The target is a STAS/SEC14 domain-containing protein from Alphaproteobacteria.

Target sequence: MPLYWTIDSRQQLVVVTAEGDVTRADVDDYLDAIEGGGAVAYRKLCDGRAGSLVMTHDEMMAVAVRFRSYHHRPVGALAIVLPHDKAEPVARMLGILASAERPLKLFTSLAPAQRWIDSLVPAQ

Starting minibinder sequence: MRVIEIDEDEVEFEIKPFKKEARDESKRRVAKVRVGKHELTFSYRIKGDYVELSARLDENEEYTFTARVPPSKLEEVIRKVIETVKELD

Predicted structure:
């Protein structure tokens, strides 16, 4: 299973770790957990350093459409950690997602990503 | 300050090395743990190479925690939840 996560209501924080090939179905399972747990507005820290997206262009667009469907609600900040050599394809997809007016940053190591997430005040 | 104790009479939660056969993925296990004056309910189910875990306070539902983690991380996550509940007072 390539996605692991925790959802903590006291911290209002989602932590995700990717290991291996991440499919459209894996992302949908994660988003279902976010919605079912009432965590759309939580801050999110995603460590993707050991993961790889294995999605077609159409599947990536479908995920982006799902992300944009939240634009009438507070959507929590997203920090994504990727190795340098995997960042470019994800940065293209993130450019599409960033037009959804959400705090979103890409990092190459976990410590600065954690510090950025910790510095944010949850949306009102 | 209380030391958290888990014994076999109060908890049916057991952490063992996974064997591929013999796992009943349909079974959900439930454990109740007293943390100070709070009662915390853990529920988990093993699904192949990962564990689905949920935790909640029974008396007010003001704290919830859910997780999908590797089995090797299960004890760590449980301890973190218990420490979080200690700090609610």
């Amino acid at each position: 299973m390539p996605l692991y996560w925790t959802i903590d209501s006291r911290q209002q924080l989602v932590v995700v770790t990717a290991e291996g090939d991440v499919t459209r179905a894996d992302v949908d399972d994660y988003l279902d957990a976010i919605e079912g747990g009432g965590a759309v507005a939580y801050r999110k820290l995603c460590d993707g350093r050991a993961g790889s997206l294995v999605m077609t262009h159409d599947e990536m667009m479908a995920v982006a459409v799902r992300f944009r469907s939240y634009h009438h609600r507070p959507v929590g900040a997203l920090a994504i950690v990727l190795p340098h050599d995997k960042a470019e394809p994800v940065a293209r997809m993130l450019g599409i997602l960033a037009s959804a007016e959400r705090p979103l940053k890409l990092f190459t190591s976990l410590a600065p990503a954690q510090r950025w997430i910790d510095s944010l005040v949850p949306a009102q | 300050m209380r030391v958290i104790e888990i014994d076999e009479d109060e908890v049916e939660f057991e952490i063992k090395p996974f064997k591929k056969e013999a796992r009943d993925e349909s079974k959900r296990r439930v454990a109740k743990v007293r943390v100070g004056k709070h009662e915390l309910t853990f529920s988990y189910r093993i699904k192949g190479d990962y564990v689905e875990l949920s935790a909640r306070l029974d008396e007010n539902e003001e704290y919830t925690f859910t997780a999908r983690v590797p089995p090797s991380k299960l004890e760590e996550v449980i301890r973190k939840v218990i420490e979080t509940v200690k700090e609610l007072d």

Every structure and binding outcome here is computed rather than measured.

Problem: How would Y50Q+E52D+T66I change the binder's predicted engagement with the target?

Solution: It strengthens engagement. On the binder's fourth strand, I66 keeps threonine's backbone hydrogen bond with target I7 and adds hydrophobic packing against it, a plausible source of the gain. On the third strand, Q50 gives up tyrosine's contact with target M1, and position 52 makes no lasting contact either way. This mutant becomes the parent for further swaps.

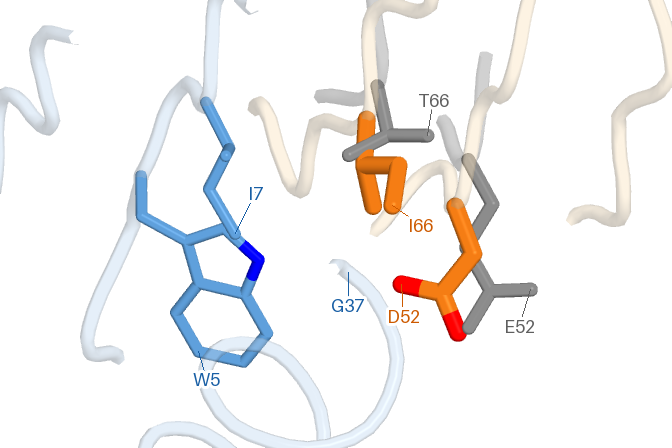
T66I and E52D with target W5, I7 and G37, showing old side chains in gray, new ones in orange and target residues in blue. Here and below, any dashes link polar atoms that lie close in one sampled model; the text counts only contacts that most of the models share.

Problem: Is the F42I+S54V+P70K mutant predicted to hold the target more tightly?

Solution: Seemingly yes. Loop residue K70 lies against target Y4, as proline did, and its positive tip adds a salt bridge to target E19. That probably helps, though I42 and V54, away from the target, could contribute indirectly. Binder Q50 now reaches target M1. All three swaps carry forward into the new parent.

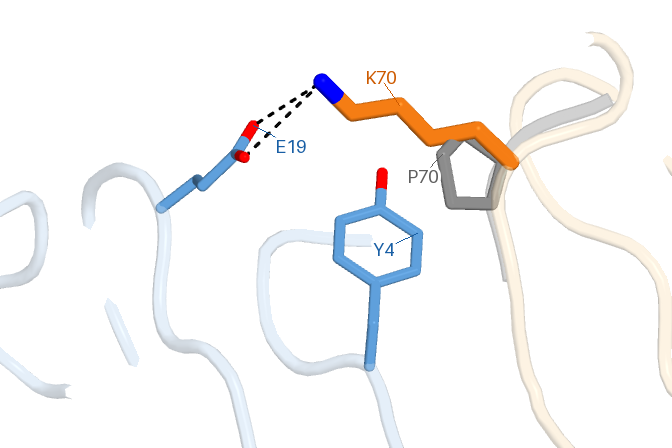
P70K with target Y4 and E19.

Problem: Verdict on T64S+A67L+L88F?

Solution: Strongly detrimental in prediction, with no reliable pose. In the parent, binder T64 hydrogen-bonds through its backbone to target S9, A67 sits against target T6, and helix residue L88 rests on target R10. Leucine may crowd alanine's place, but the swaps cannot be separated. The parent stays.

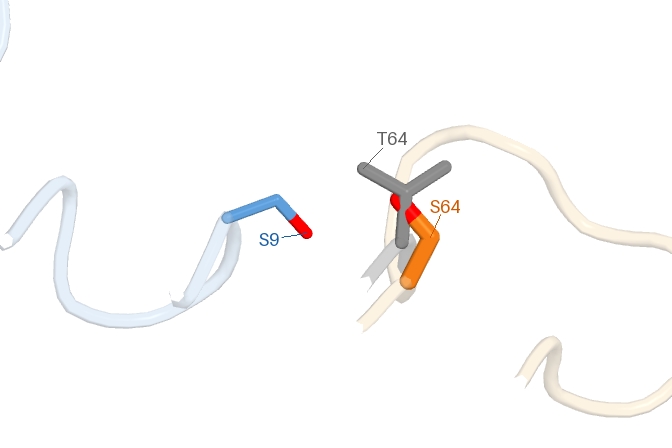
T64S with target S9.

Problem: Tighter or looser predicted binding after F65Y+R68L+V69N?

Solution: Much looser, and the pose shifts. The parent's R68 pairs backbones with target W5, packs against it and forms a salt bridge with target D29; L68 merely grazes W5 and T6. Binder Y65 leaves target T6 and D8 and takes over T64's bonds to target S9, suggesting a slipped strand pairing. New hydrogen bonds from N69 to target L3 and W5 apparently cannot compensate.

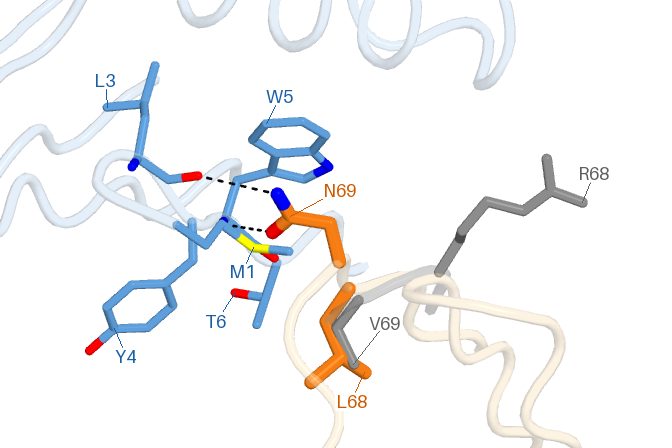
V69N and R68L with target M1, L3, Y4, W5 and T6, the old binder laid onto the new pose.

Problem: What would D49I+R68I+L88Q do to modelled engagement?

Solution: It weakens engagement greatly. Binder I68 keeps the backbone bond and packing with target W5 but has no charge to offer D29. Q88 only brushes target R10, and I66 moves from target I7 to W5, while loop position 49 stays peripheral. The lost salt bridge and thinner packing are both likely costs.

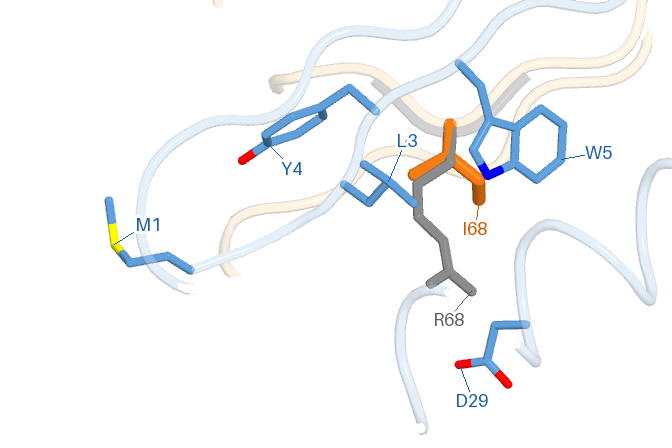
R68I with target M1, L3, Y4, W5 and D29.

Problem: Is the Y63F+I66V+K70N mutant expected to grip more tightly?

Solution: Seemingly not; its grip loosens. Binder V66 preserves both kinds of contact with target I7. However, F63 comes away from target R10, and neutral N70 still touches target Y4 but loses the salt bridge to E19. These losses are likelier explanations than the smaller valine.

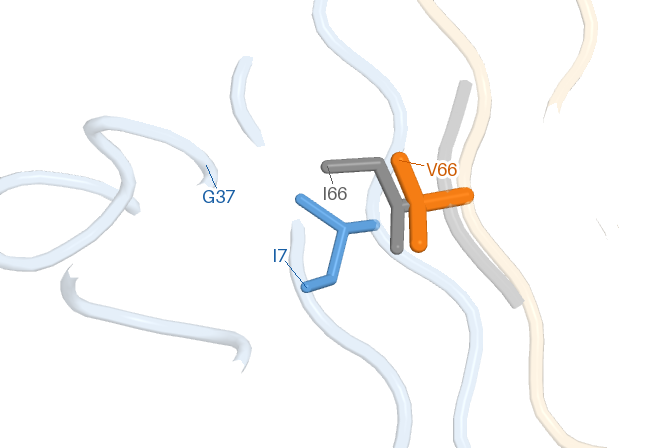
I66V with target I7 and G37.

Problem: What is the computed verdict on R68F+K70E+L88Y?

Solution: Severely detrimental. Binder F68 spreads over target M1, Y4 and W5, and Y88 still packs on target R10. Yet both salt bridges vanish, and E70 puts a negative charge beside target E19. Binder A67 also leaves target T6. Aromatic packing seems a poor exchange for complementary charge.

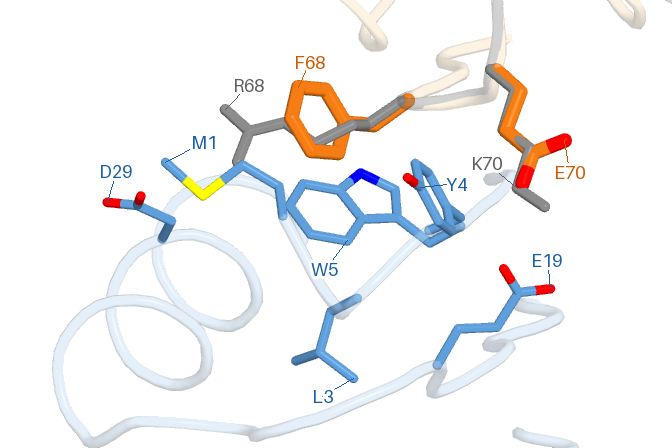
R68F and K70E with target M1, L3, Y4, W5, E19 and D29.

Problem: Does E62K+A67E+R68K make modelled binding tighter or looser?

Solution: Far looser, with no dependable pose. Lysine keeps the positive charge at 68, though with shorter reach than arginine, and loop position 62 was only skimming target S9. A long, charged glutamate where alanine meets target T6 is a reasonable suspect, but is not tested alone.

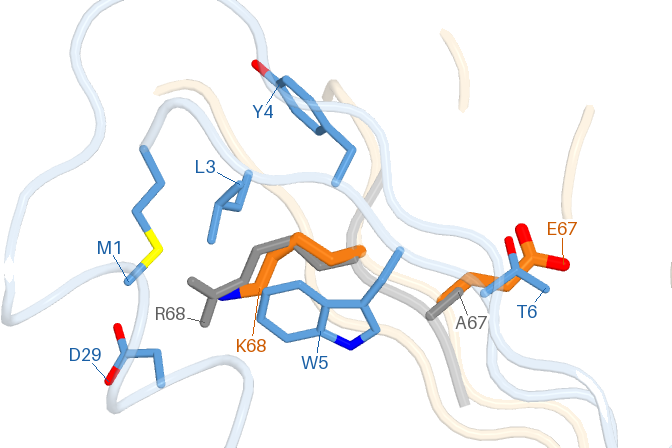
R68K and A67E with target M1, L3, Y4, W5, T6 and D29.

Problem: How would I66F+A67F+L88Y alter predicted engagement?

Solution: It weakens engagement sharply, and the complex cannot be placed with confidence. Large rings replace the side chains that met target I7, T6 and R10. Two are neighbours on the pairing strand, where their bulk may keep the backbones apart.

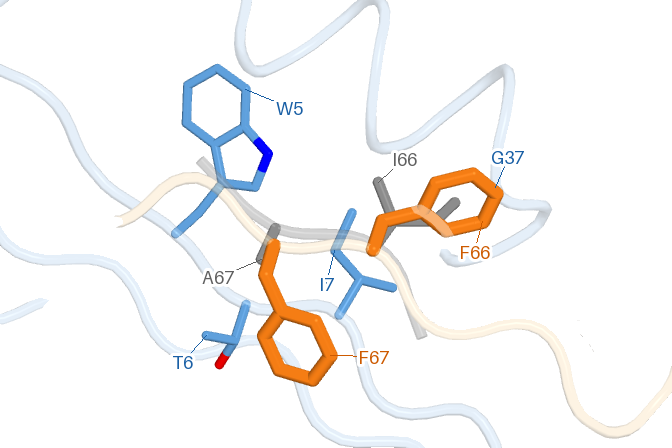
I66F and A67F with target W5, T6, I7 and G37, the mutant laid onto the parent's pose.

Problem: Does the Y63F+A67D+K70R mutant hold on more tightly in the model?

Solution: Seemingly not; its grip loosens greatly. Binder R70 keeps the salt bridge to target E19 and adds a hydrogen bond to Y4, while F63 stays on target R10. D67 touches target T6 and bonds to I7's backbone, but binder F65 loses T6. These contacts do not explain so large a drop; the cost of burying aspartate's charge might.

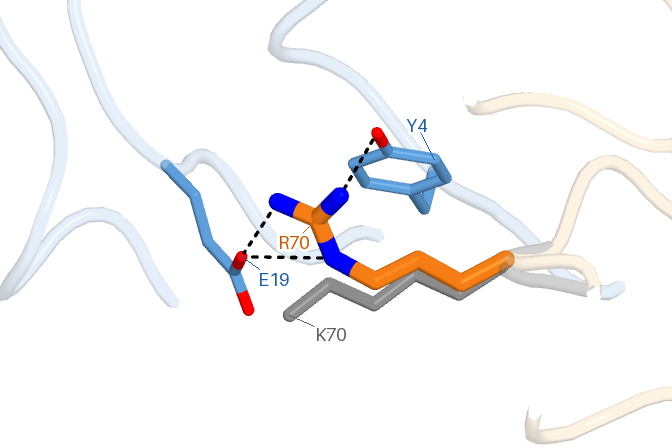
K70R with target Y4 and E19.

Problem: Verdict on Y63F+R68Q+K80R?

Solution: Detrimental, by prediction. Binder Q68 retains its hold on target W5 and bonds to L3's backbone, but loses D29. F63 slips off target R10. On the helix, R80 gains a salt bridge to target D8, which may soften these losses without cancelling them.

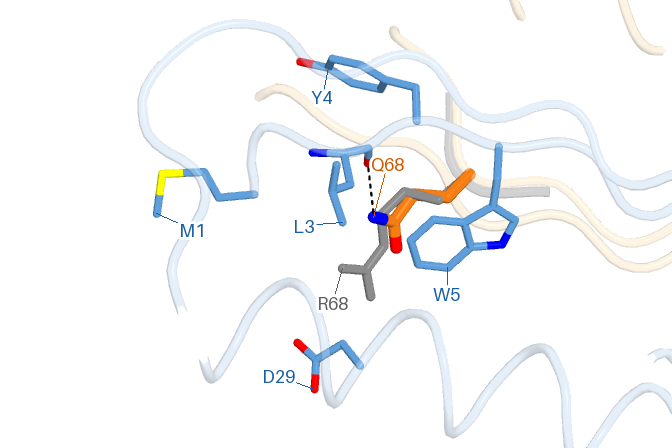
R68Q with target M1, L3, Y4, W5 and D29.

Problem: Tighter or looser computed binding after R68Y+K70L+E87S?

Solution: Much looser. Binder Y68 covers target M1 and W5, and L70 lies against target Y4, but neither can pair with the acidic D29 or E19. Binder A67 loses target T6, while helix position 87 hardly meets the target either way. Packing again seems unable to replace charge.

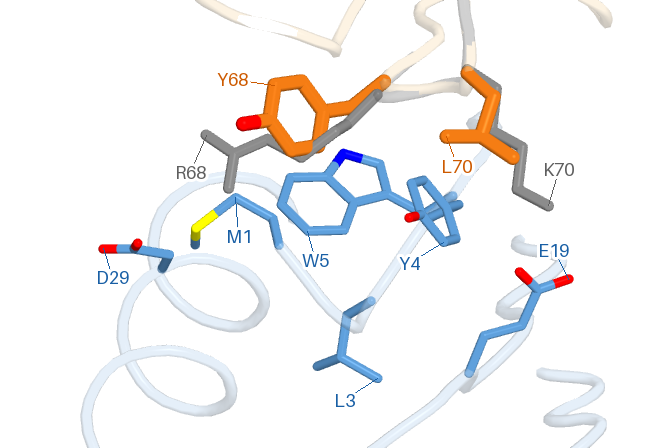
R68Y and K70L with target M1, L3, Y4, W5, E19 and D29.

Problem: How would F65L+A67F+T84A affect expected engagement?

Solution: It weakens engagement drastically, leaving no trustworthy pose. The swaps remove the ring that lay on target T6 and D8, shrink a helix residue that met target R10, and enlarge alanine 67. Crowding at 67 would fit the earlier mutants, though lost packing may matter too.

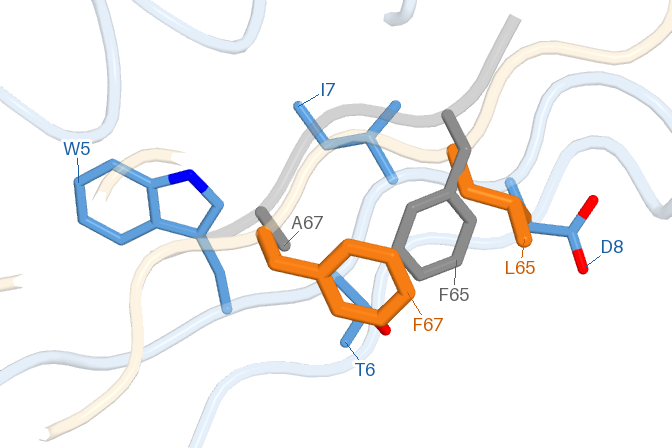
F65L and A67F with target W5, T6, I7 and D8.

Problem: Is the R29G+Q50Y+V69I mutant predicted to hold on more tightly?

Solution: Seemingly not; its grip stays similar. Binder Y50 touches target M1 as glutamine did, I69 remains at the fringe of target Y4, W5 and T6, and binder position 29 has no persistent contact. Binder R68 additionally reaches M1, to no evident benefit. The parent is kept.

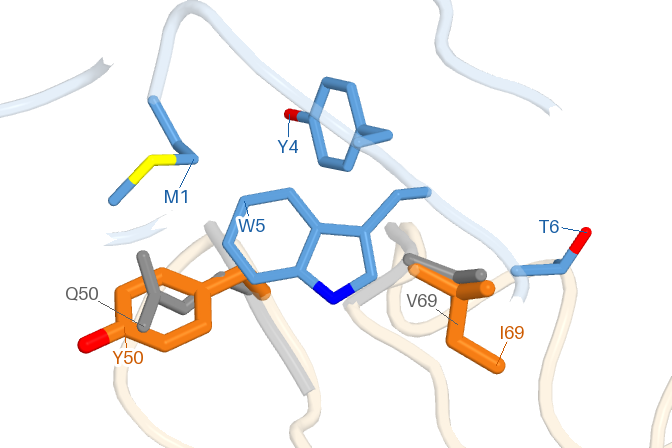
V69I and Q50Y with target M1, Y4, W5 and T6.

Problem: What is the predicted verdict on Q50E+A67D+V69R?

Solution: Heavily detrimental, with no convincing pose. Three neutral residues become charged: one by target M1, one against T6 and one bordering Y4, W5 and T6. Burying charges without partners could disturb the interface or the binder's own fold.

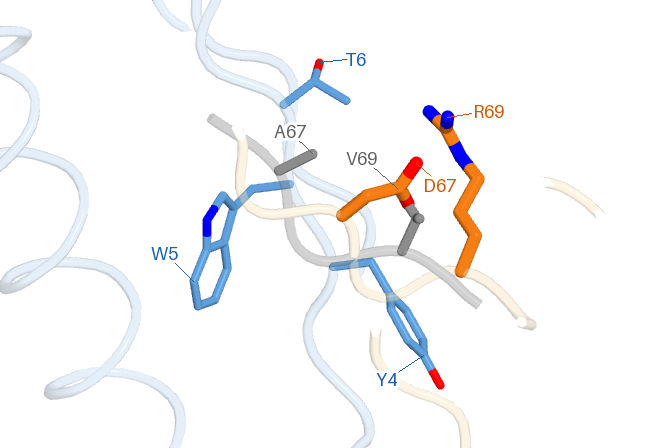
V69R and A67D with target Y4, W5 and T6, the mutant laid onto the parent's pose.

Problem: Tighter or looser modelled binding after I66R+R68G+L88Q?

Solution: Far looser. The backbone bonds to target I7 and W5 survive, but the side-chain packing on both disappears, as does the salt bridge to D29. Binder R66 finds the backbone of target G36, while Q88 scarcely reaches target R10. Strand pairing alone appears insufficient.

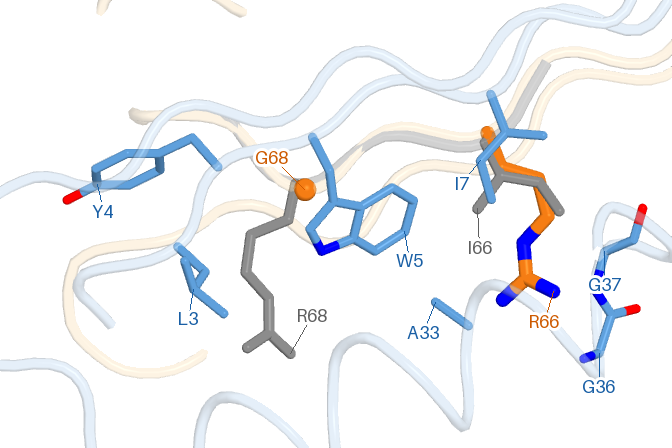
I66R and R68G with target L3, Y4, W5, I7, A33, G36 and G37.

The best design overall is the standing parent, Y50Q+E52D+T66I plus F42I+S54V+P70K, which has a confidently modelled interface and is predicted to bind better than the start.

Final sequence: MRVIEIDEDEVEFEIKPFKKEARDESKRRVAKVRVGKHELTISYRIKGDQVDLVARLDENEEYTFIARVKPSKLEEVIRKVIETVKELD

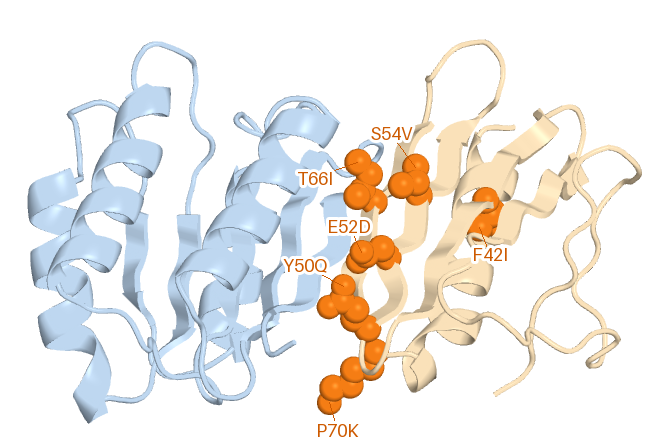
The final complex, with the target in pale blue, the binder in pale orange and side chains that differ from the start as orange spheres.

Because swaps always came in groups, preferences at single positions are inferences. The predictions favor a binder strand whose residues 64, 66 and 68 pair backbones with target S9, I7 and W5. Along it, they favor F65 against target T6 and D8, a branched hydrophobic residue at 66 against I7, and a small alanine at 67 against T6. Binder R68 suits both target W5 and D29, K70 suits target Y4 and E19, and Y63, T84 and L88 supply packing around target R10. Position 50 appears to accept glutamine or tyrosine, and 69 valine or isoleucine.

The changes to avoid are bulk or charge at 67, loss of arginine at 68, a neutral or acidic residue at 70, and replacement of Y63 or L88. Every mutant carrying one of these is predicted to bind less well than its parent.